# Reading an antibody interface on ribosomal protein uL22

A glycine, the one amino acid without a side chain, sits in a short loop surrounded by acidic residues on the bacterial large ribosomal subunit protein uL22. That loop and the helices beside it form the site for an antibody Fv. Every structure and effect described here is a computer prediction, unconfirmed by experiment.

Target sequence: MQAAAKLRFARISAQKGRLVADQIRGLPVEQALNILSFSNKKGADLMKKLLDSAIANAENNEGADIDELKVASVMVDEGPTMKRIRARAKGRAARILKRTSHFTVIVSDK

Starting Fv: VH: QVQLVQSGAEVKKPGASVKVSCKASGYLFDYYPIHWVRQAPGQRPEWMGWIKPKSGETKYSQKFQDRVNLTRDTSASTVFMELINLRFEDTAIYYCIRGKSFNPWGQGTLVTVSS VL: EIVLTQSPLSLPVTLGQPASISCRSSQDLENKNGYIFLNWFQQRPGQSPRRLIYKASKRSSGVPDRFSGSGSGTDFTLRISRVEAEDIGVYYCMQSYEDPATFGQGTRLEIK

Structure prediction before any mutation:
Amino acid sequence: MQAAAKLRFARISAQKGRLVADQIRGLPVEQALNILSFSNKKGADLMKKLLDSAIANAENNEGADIDELKVASVMVDEGPTMKRIRARAKGRAARILKRTSHFTVIVSDK
Amino acid sequence: QVQLVQSGAEVKKPGASVKVSCKASGYLFDYYPIHWVRQAPGQRPEWMGWIKPKSGETKYSQKFQDRVNLTRDTSASTVFMELINLRFEDTAIYYCIRGKSFNPWGQGTLVTVSS
Amino acid sequence: EIVLTQSPLSLPVTLGQPASISCRSSQDLENKNGYIFLNWFQQRPGQSPRRLIYKASKRSSGVPDRFSGSGSGTDFTLRISRVEAEDIGVYYCMQSYEDPATFGQGTRLEIK
């Protein structure tokens, strides 16, 4: 059995998202949740909410036992880059790039 | 190590009530419902209900819904089962159990109803 | 509610021999995704039940591989390939397909 959850347009670069993804890929979901709960990385909170959703989907829709779930797959894709203009001292303006990414988490009991 | 540790055995008179505690440790308390089951001497286990610790949502067996109340204290990782208006036939071992597939079981709490 | 009927209710077995316990459900326990919500528990004398098998055929962690579960539809079987003295106790099937969860009558395994 597999269940998935997706988070689109996460306010984090794909590169930073992949660092978080690598920490939890292949682990039992409880261990993954513990890692994410104690992580200082910005993407950890986002990933934890996503993993919570995947677990809930597995329980509600598929009847899975959370004890037997592992993080089967975590994928992070680049999303749109948003451009913002920020005023700087002395009359200057700077363009700031706000990268986004799309997270996909799949949990499985196999 | 996942554990469910229940409060100790109780002796009650008919018409009294009992409240059994079940303290969880070693796992993420909010992610698993806790079921309650009783087993009278020589009988098969009998399901009483469940509680979801995060929301407090409960569901009760029709047989017990008028007499059982399940509550939790999330700060203490503890659930409670209260059974009121006790009768002699309520003499049983009461178990708390984690999750949909019933793993693990608590050690059991013997409740004896006698006059 | 779903009724589970076990047979036999008493099962004397010689050490080292196989044992087999049947559980029949009053309805199909398979959901639309093909998962079967039939579980097996062992209750040793004086102890709380211990889960052996879940989803009809999956062995719980720490359960010896001499225990296996099989079956589909409404008919399920727990097999012990070689009975050991520590296997004495009562075995229950349980369905977790719907509330209320229900148990079979139990099968008492004895060494003769």

The prefixes H: and L: mark the binder's heavy and light chains, and residues without a prefix, such as that glycine, Gly63, belong to the target. Numbering is sequential along each chain. Each mutant is made from and compared with the template, the best design so far.

## 1. L:F37Y

Problem: What happens when L:Phe37, in CDR-L1, gains a hydroxyl?

Solution: The mutation is computed to be neutral, and the starting design remains the template. Phenylalanine rests against Gly63, whereas tyrosine hydrogen-bonds to its backbone. Glycine leaves the main chain accessible to either, and the exchange appears to be even.

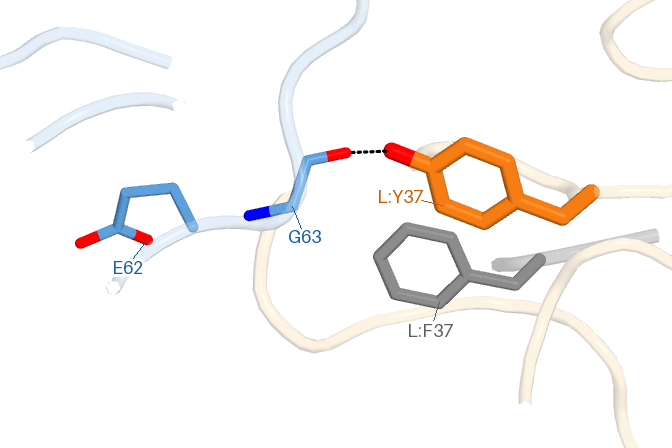
L:F37Y near Glu62 and Gly63, with the old side chain gray, the new one orange and target residues blue. These views use one predicted model apiece and draw its polar contacts as dashes; a bond that most other predictions lack is treated as absent in the text.

## 2. H:Y31N

Problem: Can a small polar asparagine stand in for H:Tyr31 in CDR-H1?

Solution: This mutant is predicted to bind far worse and is dropped. Tyrosine lies against Leu33, Asp52 and Ile66 and hydrogen-bonds to Asp52. The mutant has no reliable modelled placement, but asparagine probably lacks both the reach and the nonpolar surface for this job.

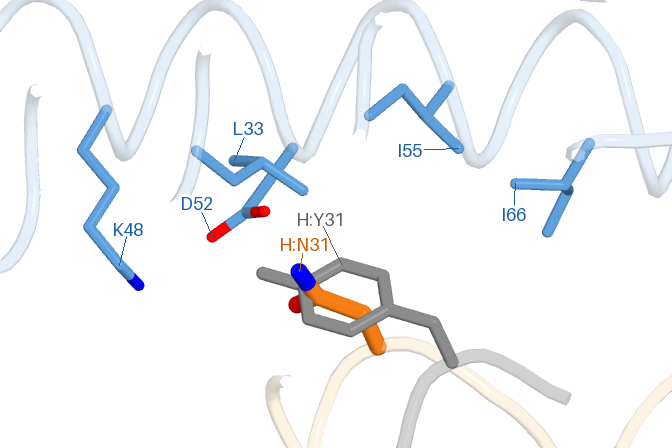
H:Y31N with Leu33, Lys48, Asp52, Ile55 and Ile66.

## 3. L:Y35F

Problem: What follows if L:Tyr35, in CDR-L1, loses its hydroxyl?

Solution: The change is expected to hurt, so tyrosine stays. The ring still touches Met1, but the hydrogen bond to that residue's backbone is gone. Elsewhere, H:Leu28 loses its backbone bond to Glu30, while H:Tyr31 reaches Ile55 and H:Tyr32 bonds to the Asp67 backbone. The hydroxyl seems to matter more than these gains.

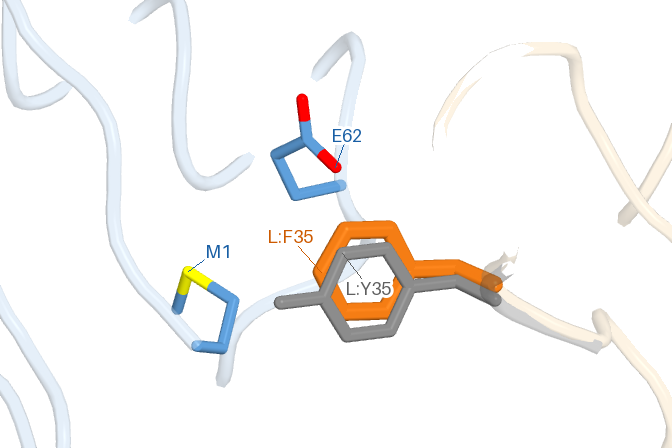
L:Y35F beside Met1 and Glu62, with the old binder laid onto the new pose.

## 4. H:Y31R

Problem: How does a long, positive arginine fare in place of H:Tyr31?

Solution: It makes a much poorer predicted binder, and the template is unchanged. Arginine could in principle pair with Asp52, yet no dependable pose emerges. Taken with asparagine, this suggests that polar groups cannot replace a ring lying against Leu33 and Ile66.

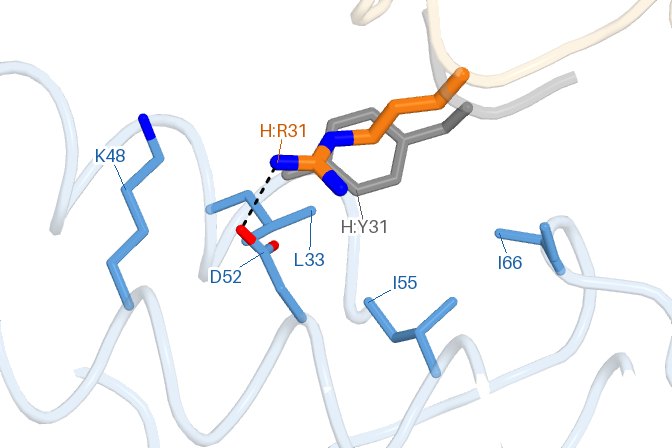
H:Y31R with Leu33, Lys48, Asp52, Ile55 and Ile66.

## 5. H:Y32L

Problem: What does an aliphatic leucine do in place of H:Tyr32 in CDR-H1?

Solution: The swap is computed to be unfavorable and is not kept. Tyrosine contacts Ile66 and Asp67, hydrogen-bonding to the latter, while leucine touches Ile66 and Glu59 without such a bond. Other contacts rearrange: H:Arg98 gains a salt bridge to Asp65, but H:Ser101 loses its bond there and H:Leu28 its bond to Glu30. A purely nonpolar side chain may be a poor match for these acidic surroundings.

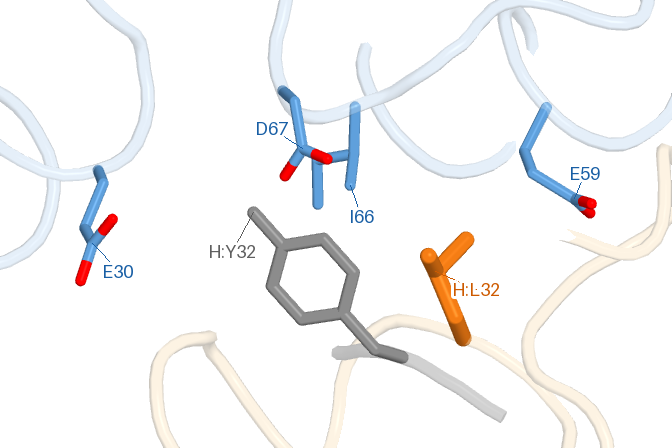
H:Y32L among Glu30, Glu59, Ile66 and Asp67.

## 6. L:I36T

Problem: What if L:Ile36, in CDR-L1, becomes a more polar threonine?

Solution: The mutant is predicted to bind about as well as the template, which stays. Neither residue makes steady contact with the target, which may explain the indifference. H:Tyr31 loses touch with Ile66 at no evident cost.

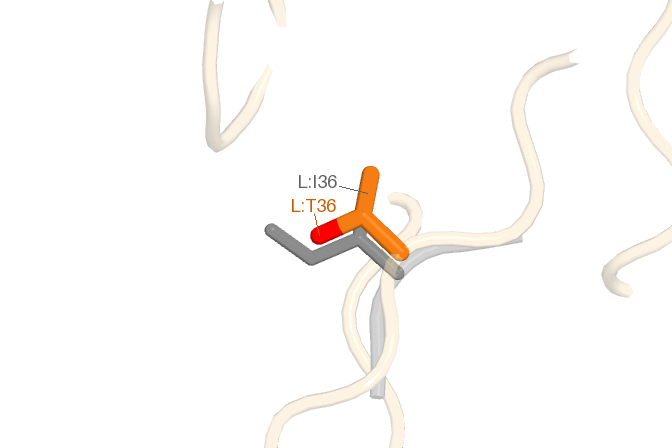
L:I36T, with no target residue close enough to be drawn.

## 7. H:K100D

Problem: What comes of reversing the charge of H:Lys100 in CDR-H3?

Solution: The reversal is expected to hurt greatly and is discarded. Lysine lies against Gly63, and the mutant cannot be placed with confidence. A likely cause is repulsion, since Glu59, Glu62 and Asp65 make this stretch strongly negative.

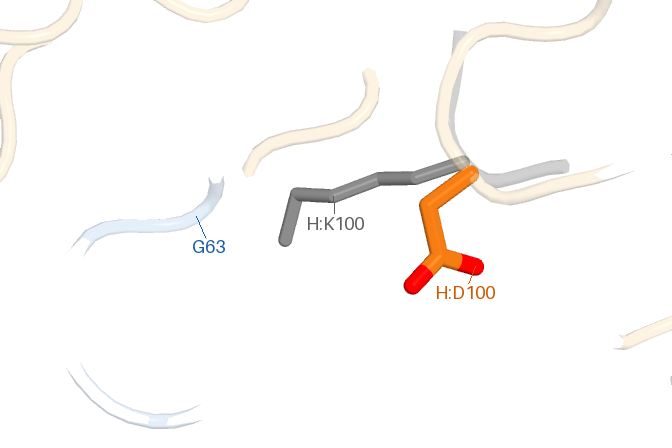
H:K100D near Gly63, with the mutant laid onto the template's pose.

## 8. L:K55T

Problem: Can a short, neutral threonine replace L:Lys55 in CDR-L2?

Solution: The result is a poorer predicted binder, so the template holds. Lysine forms a salt bridge with Asp109, which threonine has no charge to reproduce. That loss is a plausible cause, though the mutant's pose is too uncertain to confirm it.

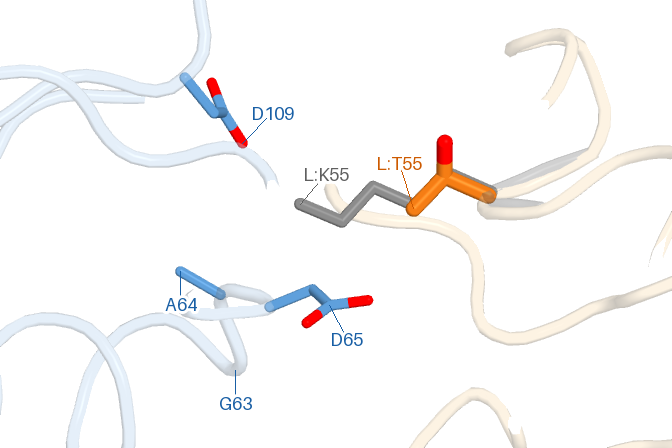
L:K55T with Gly63, Ala64, Asp65 and Asp109, the mutant laid onto the template's pose.

## 9. L:K55R

Problem: And if L:Lys55 becomes arginine, the other strongly basic residue?

Solution: This mutant is predicted to bind better and becomes the template. Arginine keeps the salt bridge to Asp109 and also pairs with Glu68, probably because its broad guanidinium group can serve neighboring carboxylates. L:Lys32 gains a salt bridge to Glu62, while H:Leu28 loses its backbone bond to Glu30.

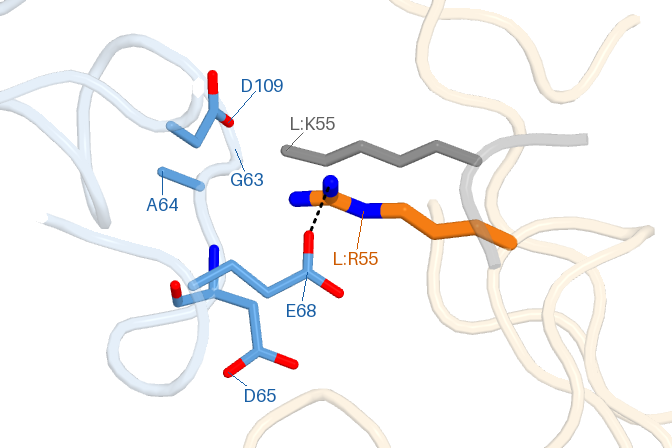
L:K55R with Gly63, Ala64, Asp65, Glu68 and Asp109.

## 10. H:Y32H

Problem: How does the smaller ring of histidine compare with H:Tyr32?

Solution: The mutation is computed to be favorable and joins L:K55R in the template. Histidine stays against Ile66 but gives up the Asp67 contacts. H:Leu28 regains its bond to Glu30, and L:Arg55 lets go of Glu68.

Leucine also lost the Asp67 bond, so that loss alone cannot decide the outcome. A flat ring with polar character may be what suits this spot, though the contacts do not fully explain the gain.

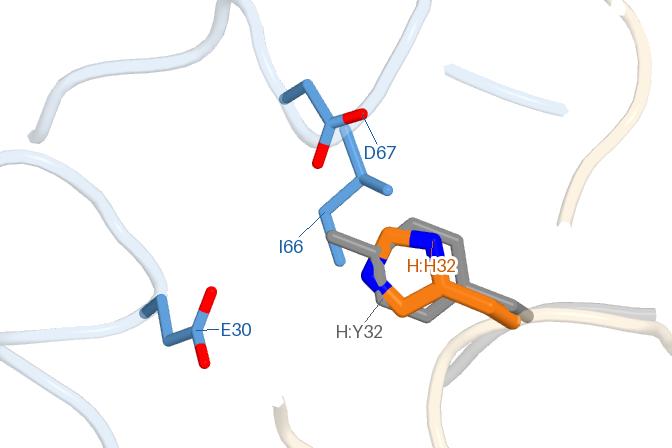
H:Y32H beside Glu30, Ile66 and Asp67.

## 11. L:F37Y

Problem: What does tyrosine in place of L:Phe37 do on the present template?

Solution: Here the mutant is predicted to bind worse, and phenylalanine stays. Ring contact with Gly63 again gives way to a backbone hydrogen bond. H:His32 gains a bond to Glu30, but H:Tyr31 leaves Ile66 and L:Tyr35 loses a contact it had acquired with Gly63. The effect of a mutation appears to depend on the rest of the design.

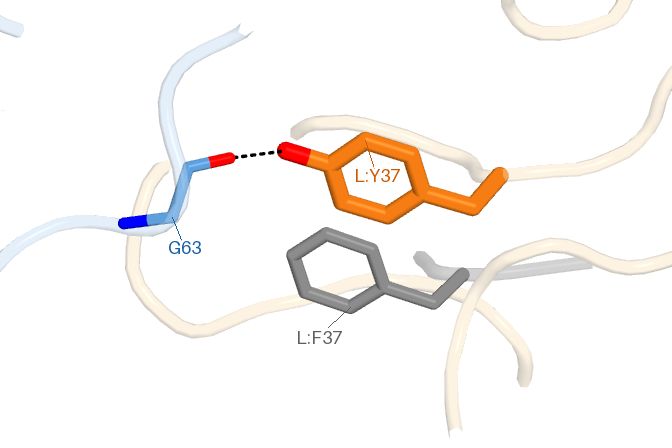
L:F37Y next to Gly63.

## 12. L:Y35H

Problem: Can histidine take over from L:Tyr35?

Solution: The substitution is computed to be unfavorable and is left behind. In this template, tyrosine touches Met1 and Gly63 and hydrogen-bonds to Asp109 and the Met1 backbone. Histidine keeps only the Asp109 bond, and L:Phe37 also comes off Gly63. Gains elsewhere, including L:Asn33 against Met1 and L:Arg55 paired with Glu68, apparently cannot make up for the shorter reach.

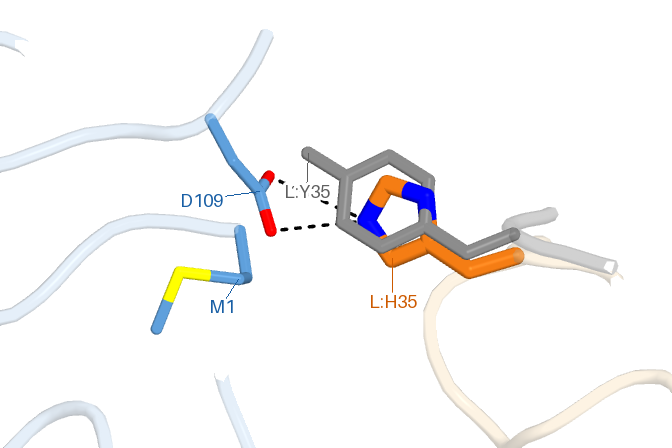
L:Y35H with Met1 and Asp109, the old binder laid onto the new pose.

## 13. L:F37I

Problem: Is a branched isoleucine a substitute for L:Phe37?

Solution: Predicted binding is far worse, and the template stands. Isoleucine only grazes Gly63, while L:Tyr35 loses that residue and L:Asn33 loses a hydrogen bond to Glu62. Both aromatic residues fare better, which suggests that this bare stretch of backbone is best met by a ring.

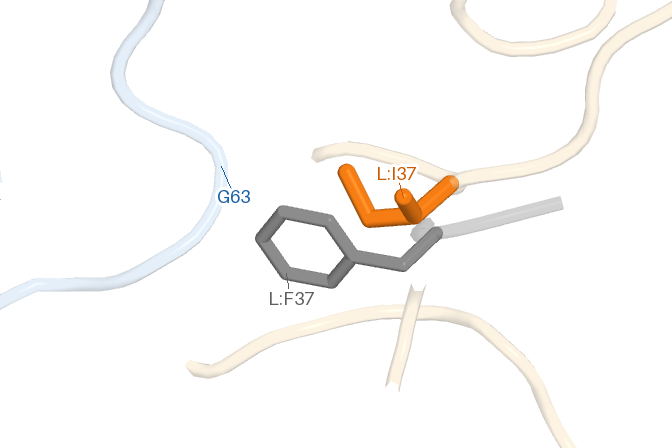
L:F37I next to Gly63.

## 14. H:P33I

Problem: What happens when H:Pro33, in CDR-H1, becomes isoleucine?

Solution: The mutant is a better predicted binder and is carried forward as the template. Neither residue steadily touches the target, yet H:His32 now hydrogen-bonds to Glu30, and H:Lys100 to the backbones of Glu59 and Ala64. The effect is presumably indirect: removing proline's backbone constraint, or adding bulk, may reposition the heavy-chain loops.

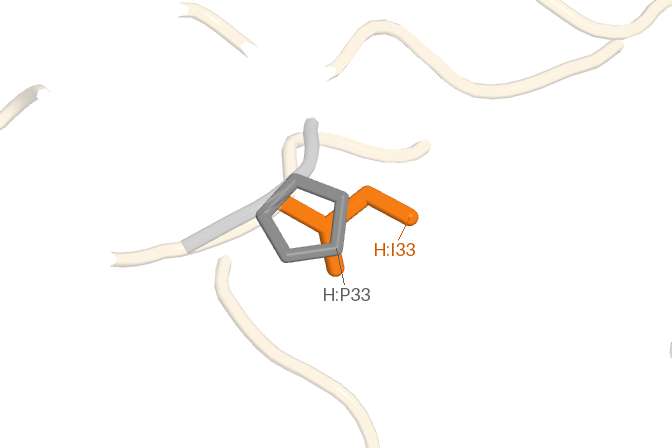
H:P33I, with no target residue close enough to be drawn.

## 15. L:F37Y

Problem: With H:Ile33 in place, how does tyrosine compare with L:Phe37?

Solution: The change is expected neither to help nor to hurt, so the template keeps phenylalanine. Tyrosine again bonds to the Gly63 backbone, but H:Lys100 trades its bonds to Glu59 and Ala64 for simple contact with Asp65. A new hydrogen bond need not be a net gain.

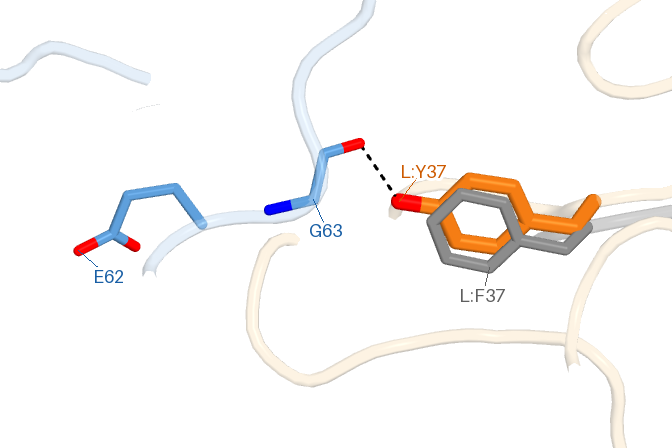
L:F37Y near Glu62 and Gly63.

## 16. H:K100T

Problem: What does an uncharged threonine do in place of H:Lys100?

Solution: It is expected to hurt, and lysine is retained. Lysine reaches the backbones of Glu59 and Ala64, whereas threonine merely brushes Asp65. Together with the larger penalty for aspartate on an earlier template, this suggests that length and positive charge both count.

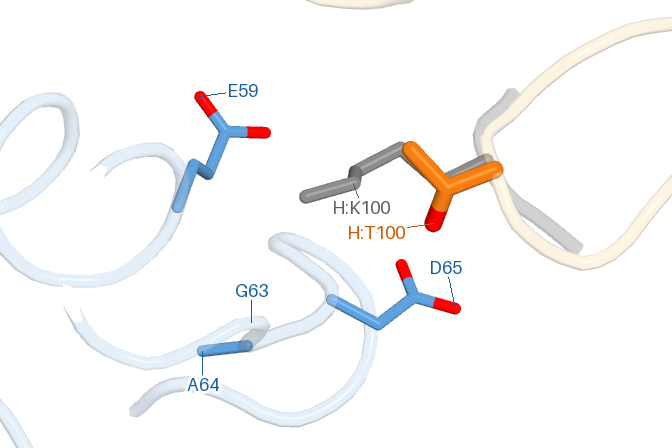
H:K100T with Glu59, Gly63, Ala64 and Asp65.

## 17. L:Y35N

Problem: How does asparagine fare in place of L:Tyr35?

Solution: This mutant is predicted to bind worse and is set aside. The pose shifts, and asparagine bonds to Glu62 and the Asn61 backbone instead of engaging Met1, Gly63 and Asp109. H:Lys100 rearranges around Glu59 and Asn60, and H:Tyr31 leaves Ile66. Every replacement tried for L:Tyr35 loses the bond to the Met1 backbone, which points to the value of a hydroxyl held far out on a ring.

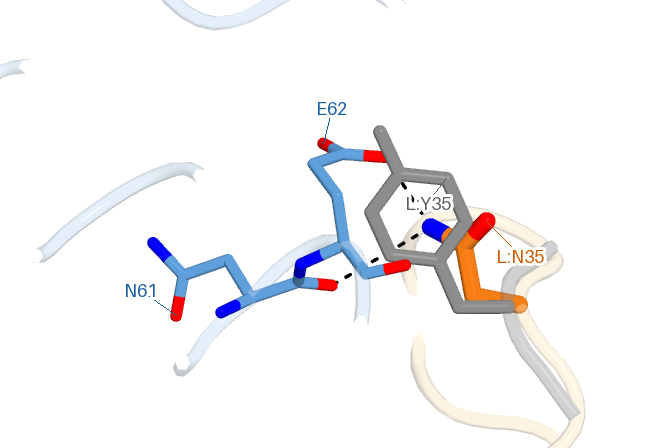
L:Y35N with Asn61 and Glu62, the old binder laid onto the new pose.

## 18. L:R55P

Problem: What is the effect of proline in place of L:Arg55?

Solution: The mutation is computed to be strongly unfavorable, and arginine stays. The Asp109 salt bridge disappears, and proline finds no steady partner. L:Arg51 pairs with Asp65, but H:Lys100, L:Lys32 and L:Asn33 lose bonds to the backbones of Ala64, Asn61 and Glu62, respectively. Beyond removing the charge, proline may distort CDR-L2.

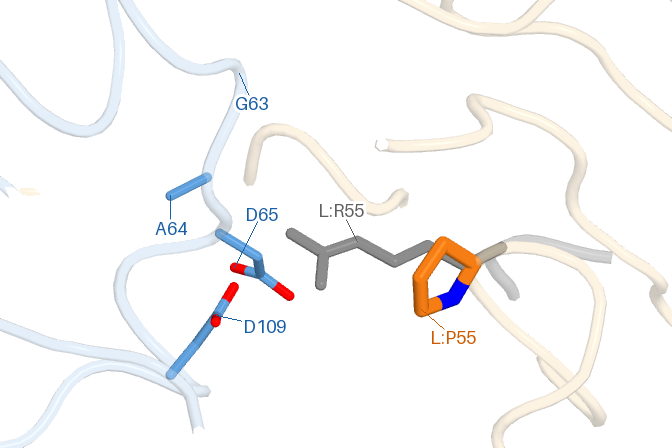
L:R55P with Gly63, Ala64, Asp65 and Asp109.

## The resulting design

The best design carries L:K55R, H:Y32H and H:P33I. It is predicted to bind far better than the start, with a confidently modelled interface.

Final Fv: VH: QVQLVQSGAEVKKPGASVKVSCKASGYLFDYHIIHWVRQAPGQRPEWMGWIKPKSGETKYSQKFQDRVNLTRDTSASTVFMELINLRFEDTAIYYCIRGKSFNPWGQGTLVTVSS VL: EIVLTQSPLSLPVTLGQPASISCRSSQDLENKNGYIFLNWFQQRPGQSPRRLIYRASKRSSGVPDRFSGSGSGTDFTLRISRVEAEDIGVYYCMQSYEDPATFGQGTRLEIK

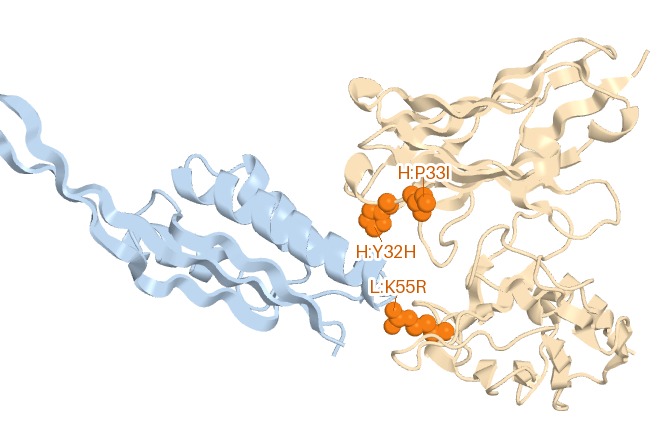
The whole final complex, with the target pale blue, the binder pale orange and side chains that differ from the start as orange spheres.

## What this target wants from a binder

The predictions favor aromatic rings at the site's uncharged spots: H:Tyr31 against Leu33 and Ile66 with its hydroxyl on Asp52, L:Phe37 over Gly63, and L:Tyr35 reaching Met1 and Asp109. Beside Ile66 and Glu30 they prefer H:His32 to tyrosine or leucine, with H:Ile33 rather than proline next to it.

They also favor long, positive side chains toward the acidic surface, with L:Arg55 at Asp109 and H:Lys100 at the backbones of Glu59 and Ala64. Other modelled contacts, never tested by mutation, include H:Leu28 with Glu30 and Leu33, H:Lys54 with Asp52, H:Arg98 with Asp67, H:Ser101 with Asp65, L:Asn33 with Glu62 and L:Tyr54 with Glu68.

The predictions argue against shortening, neutralizing or reversing the charges of H:Lys100 and L:Arg55, removing the rings of H:Tyr31 or L:Phe37, and losing the hydroxyl of L:Tyr35. Adding a hydroxyl to L:Phe37 is computed to be neutral at best.